# Designing a minibinder for an arginine-rich surface of an Xre/MbcA/ParS-like antitoxin

A surface crowded with arginine poses an awkward chemical problem. Its charged groups are well solvated and ride on long, flexible side chains, so a partner must repay both the water it displaces and the motion it restricts. The site examined here was such a surface, on the antitoxin Xre/MbcA/ParS-like toxin-binding domain-containing protein of Andreprevotia lacus. All structures and binding effects described below were computed, and none is an experimental finding.

Target sequence: MNLAENSAAELASMQAQARQSVFADGDWLSTAQVAKFAGLGASSRQAQRWKRAGRLFAVRSKGRDYFPAYGLDAQHDHRPLPALAEVLRLLAGNKTAWQVAIWFSSANSFLGGKRPKDLLATAPDHVIAAAEDELVGPVHG

Starting minibinder, 75 residues: MEELEKAVKLLIEYGLDNEPNKEILKYIVKQGYVDKAFDIIEKLPFKSDKEREKFLDKFNNRSEEYSEELEELLQ

On the target, R45, Q48, R49 and R52 formed a helical face, while R60, R64 and D65 lay in strands flanking a loop that carried K62 and G63. The binder met these features with its third and fourth helices. Each mutant was compared with the current lead, initially the starting design.

## Helix 4 and the target's strand loop

Grafting N60→R onto the current lead was predicted to loosen its grip on the target greatly. The binder's N60, in helix 4, had rested against the target's R60 and hydrogen-bonded to the backbone of G63. The mutant could not be placed with confidence, plausibly because a long cation fitted poorly beside a target arginine and could not reproduce the short amide's bond.

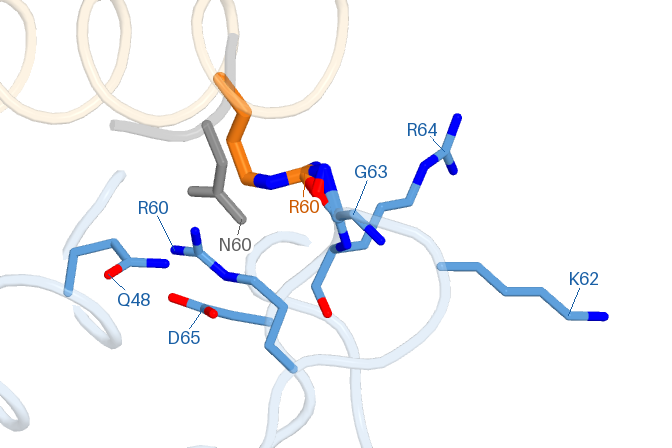
The N60→R edit near target R60, G63 and R64, with the old side chain in gray, the new one in orange and target residues in blue. Dashes in these pictures mark polar contacts in a single prediction; the text counts only contacts that most of the models share.

Per the model, E53→D probably impaired recognition severely. E53, earlier in helix 4, had lain against the target's K62 without forming a salt bridge. Aspartate kept the charge but was one methylene shorter, and no reliable binding mode emerged. Lost reach may have mattered, although so modest a contact hardly explained the size of the effect.

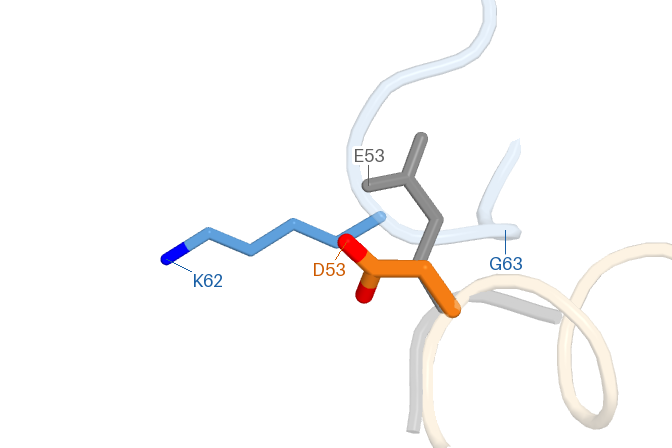
The E53→D edit beside target K62 and G63.

With N60→S, the modelled complex seemed far more loosely bound, and its arrangement was uncertain. Serine remained polar and added no charge, but its hydroxyl may have been too short to replace asparagine against the target's R60 and G63 backbone. Together with the arginine mutant, this suggested a need for a particular geometry.

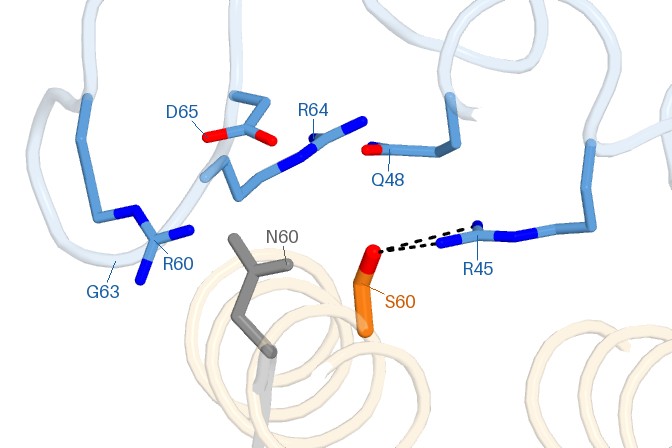
The N60→S edit with target R60, G63, D65 and nearby residues.

Introducing E53→Q also weakened the predicted grip sharply, leaving no dependable pose. Glutamine retained roughly the length that had let glutamate lie against the target's K62, but lacked its charge. Since neither charge nor length sufficed alone, the position appeared to need both.

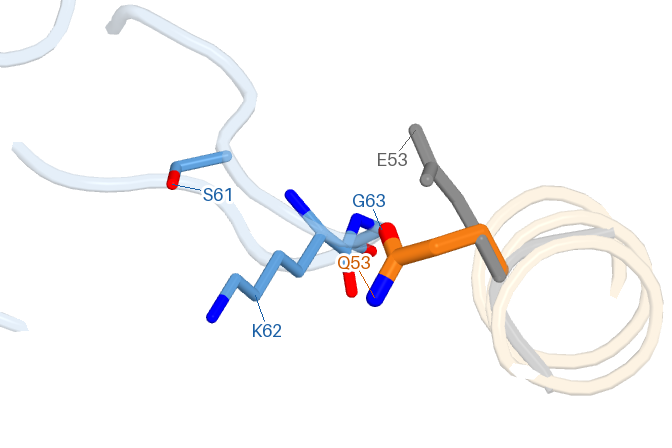
The E53→Q mutant laid onto the earlier design's pose, near target S61, K62 and G63.

## The contacts around the target's R45

According to the model, D35→T probably damaged recognition heavily. D35, in binder helix 3, had formed salt bridges with the target's R45 and R64, while touching A32 and hydrogen-bonding to its backbone. The mutant had no convincing placement, presumably because a neutral, branched threonine could not hold two arginines as the carboxylate had.

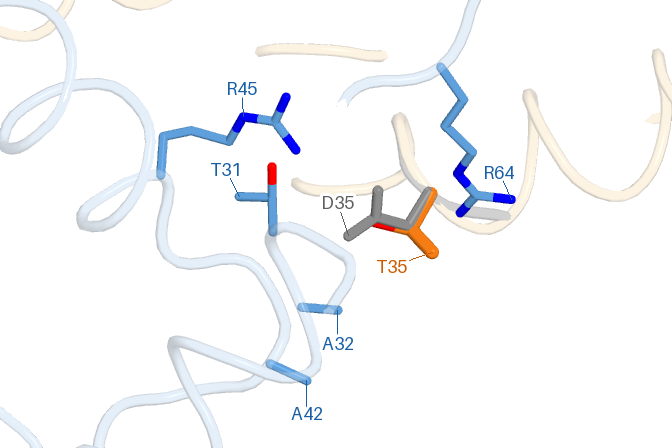
The D35→T mutant on the earlier design's pose, with target A32, R45 and R64 among the residues drawn.

With E64→G, the complex was expected to be much more loosely bound. From helix 4, the binder's E64 had paired with the target's R45 and R52 and leaned on Q48. Glycine offered no side chain for any of these contacts and may also have destabilized the helix. The model found no trustworthy way to dock the mutant.

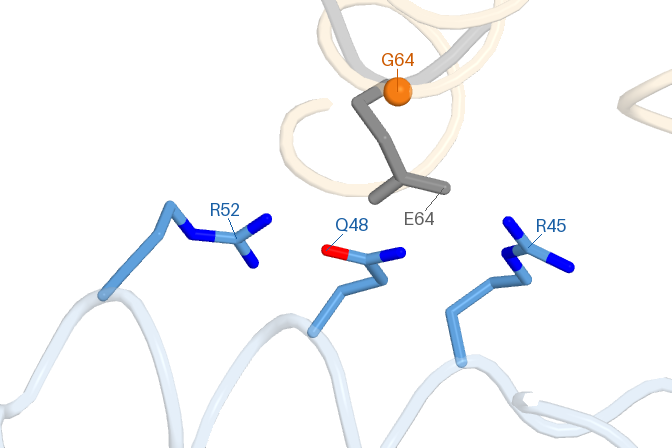
The E64→G mutant overlaid on the earlier design's pose, facing target R45, Q48 and R52.

## Helices 3 and 4 across the arginine patch

Grafting D57→N onto the current lead improved its predicted grip, and this mutant became the lead. D57, in helix 4, had formed a salt bridge with the target's R60, whereas the similarly sized but neutral asparagine only grazed R60 and G63. The contacts did not account for the gain. One possibility was that the ion pair had not repaid the cost of desolvating its carboxylate.

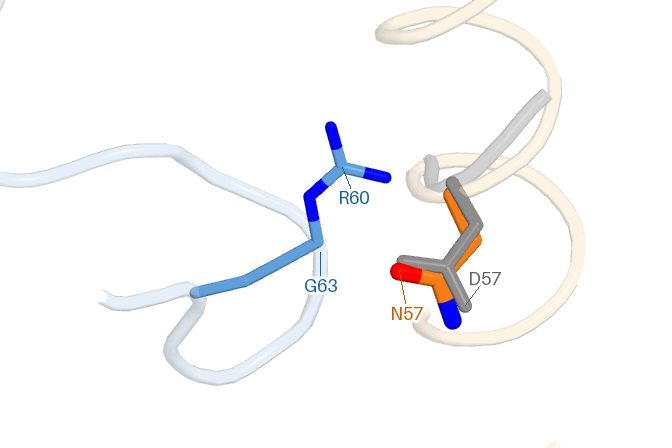
The D57→N edit beside target R60 and G63.

Per the model, V34→M probably impaired recognition to a large degree. The binder's V34, in helix 3, had packed against the target's R45, which also served as a partner for binder D35 and E64. No secure pose was found with methionine, whose longer chain may have crowded this shared arginine.

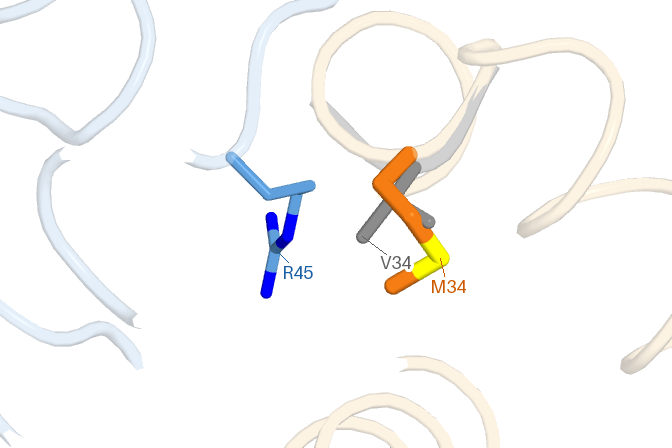
The V34→M edit next to target R45.

With D35→I, the computed complex seemed far looser and lacked a well-defined arrangement. In the current lead, D35 still touched the target's A32 and bridged R45 and R64, and its backbone hydrogen-bonded to R64. Isoleucine, like threonine, was branched and uncharged, so both results pointed to a need for the compact carboxylate.

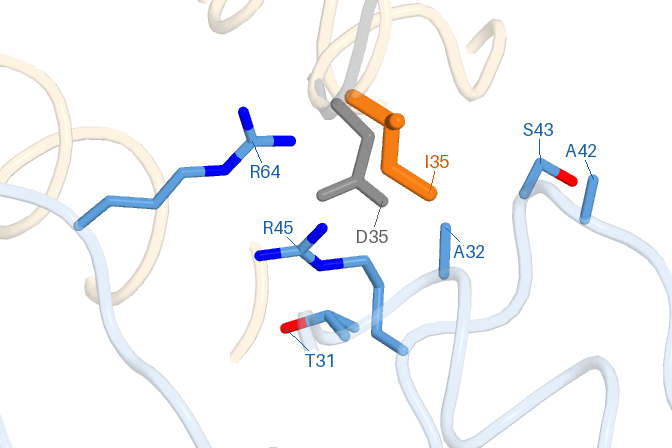
The D35→I mutant placed on the earlier design's pose, near target A32, R45 and R64.

Adding D39→R was predicted to loosen the grip drastically. One turn along helix 3 from D35, the binder's D39 had made a salt bridge with the target's R64. Reversing the charge probably turned attraction into repulsion, consistent with the model's inability to settle on a pose.

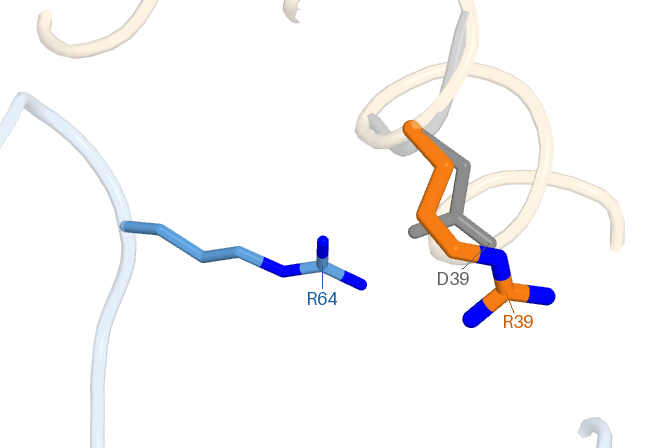
The D39→R mutant laid onto the earlier design's pose, opposite target R64.

In the model, E64→L probably compromised recognition severely, again with no credible placement. Leucine suits a helix and might have packed against the target's Q48, but it could not replace glutamate's salt bridges to R45 and R52. The missing carboxylate, common to this mutant and the glycine one, was therefore a likelier cause than helix stability alone.

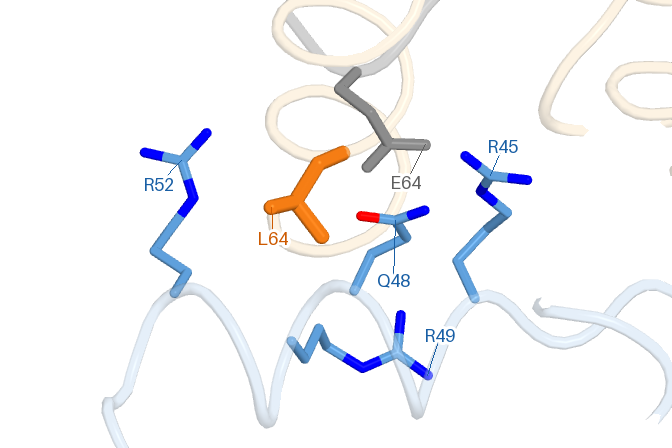
The E64→L edit among target R45, Q48, R49 and R52.

## Along helix 4

With N57→Q, the complex seemed much more weakly bound in the prediction, and its geometry was unresolved. The binder's N57 had only brushed the target's R60 and G63, so there was little direct contact to lose. Glutamine carried the same amide one methylene farther out, where it may have intruded on neighboring interactions.

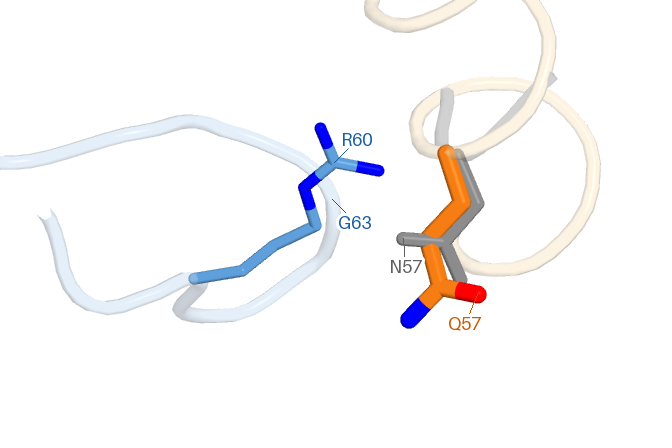
The N57→Q mutant superposed on the earlier design's pose, beside target R60 and G63.

Grafting E53→D onto the current lead, which now carried N57, greatly loosened its predicted grip. E53 had still rested on the target's K62, and the shorter acid once more gave no reliable pose. The apparent preference for glutamate thus held with either aspartate or asparagine a turn away.

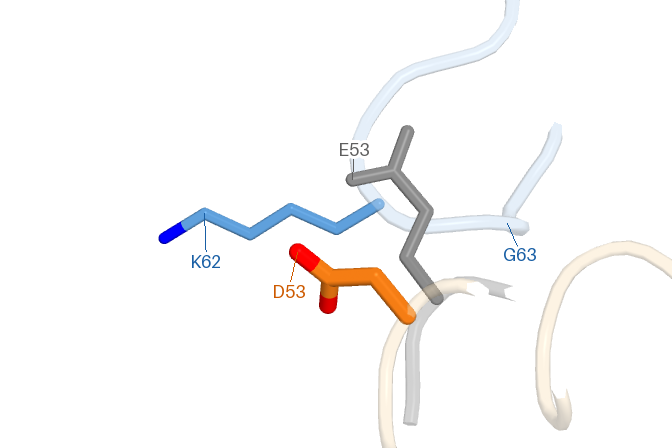
The E53→D edit near target K62 and G63.

Per the model, N57→T probably impaired recognition profoundly, and the mutant could not be docked with confidence. Asparagine's faint contacts with the target's R60 and G63 offered little explanation. Threonine branches close to the backbone, so this and the glutamine result suggested that neutrality helped only if the shape shared by aspartate and asparagine was kept.

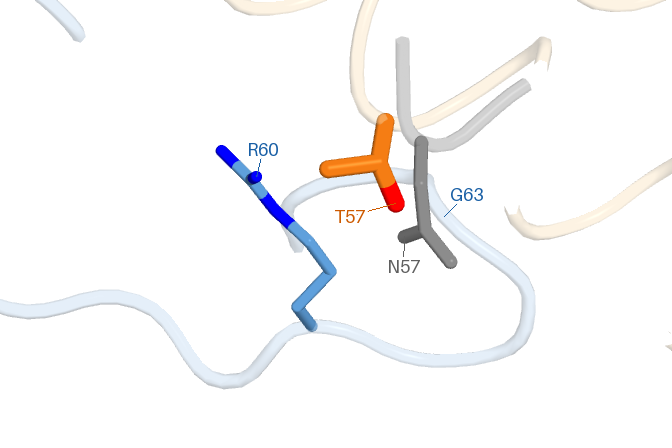
The N57→T edit with target R60 and G63.

With E71→D, the modelled complex seemed more tightly bound, and the edit joined N57 in the current lead. Near the end of binder helix 4, E71 had packed on the target's R49 and formed salt bridges with R49 and R52. Aspartate kept all these contacts, so the gain came from no new partner. The shorter side chain may have made the same ion pairs with less loss of flexibility.

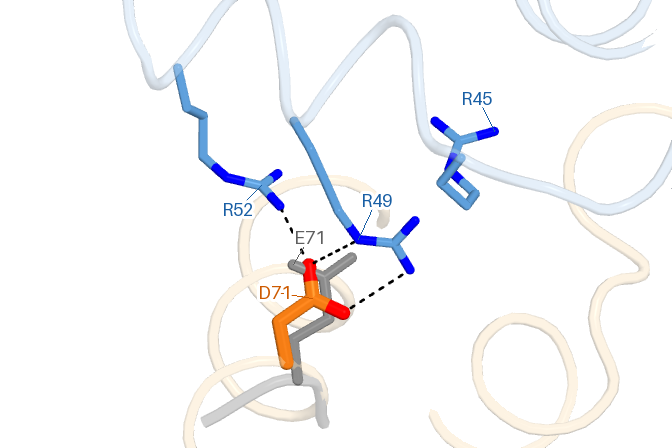
The E71→D edit facing target R45, R49 and R52.

Introducing N60→L was predicted to weaken the grip greatly, with no dependable binding mode. In the current lead, the binder's N60 packed on the target's R60 and hydrogen-bonded to R60, D65 and the G63 backbone. Leucine was similar in size but could make none of these bonds. As with arginine and serine, the likely deficit was a precisely placed amide.

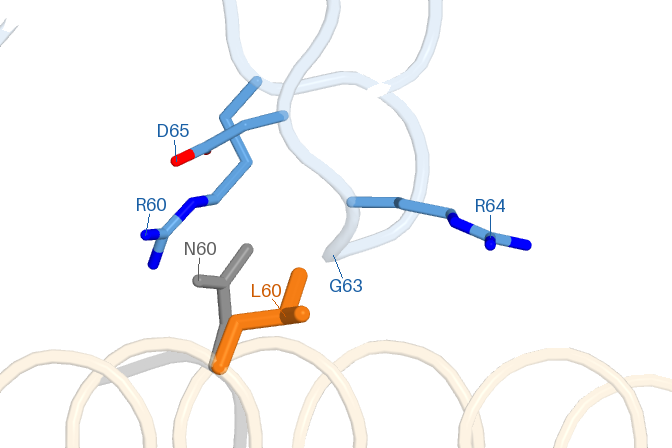
The N60→L mutant on the earlier design's pose, near target R60, G63, R64 and D65.

## What the target asks of a binder

The best design carried D57→N/E71→D. It was predicted to bind far better than the starting design, and its interface was modelled with confidence.

Final sequence: MEELEKAVKLLIEYGLDNEPNKEILKYIVKQGYVDKAFDIIEKLPFKSDKEREKFLNKFNNRSEEYSEELDELLQ

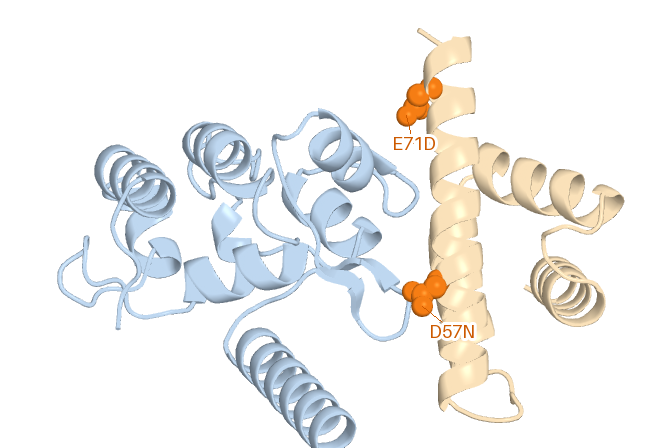
The whole final complex, with the target in pale blue, the binder in pale orange and the side chains that differ from the start as orange spheres.

The predictions favored binder carboxylates placed to meet the target's arginines: D35 between R45 and R64, D39 against R64, E64 between R45 and R52, and the short D71 against R49 and R52. Binder F38 and E42 also engaged the target's R64, while L56, N61 and E68 met G63, R60 and R52, respectively, although none of these five binder positions was varied.

Beside the target's strand loop, the model preferred binder asparagines at 60, for hydrogen bonding, and at 57, where the neutral amide outperformed a salt bridge. It also favored a full-length glutamate at 53 against the target's K62 and a compact valine at 34 against R45. The changes to avoid, on these predictions, were removing the acids at 35, 53 or 64, introducing arginine at 39 or 60, and altering side-chain length or shape at 34, 53, 57 or 60.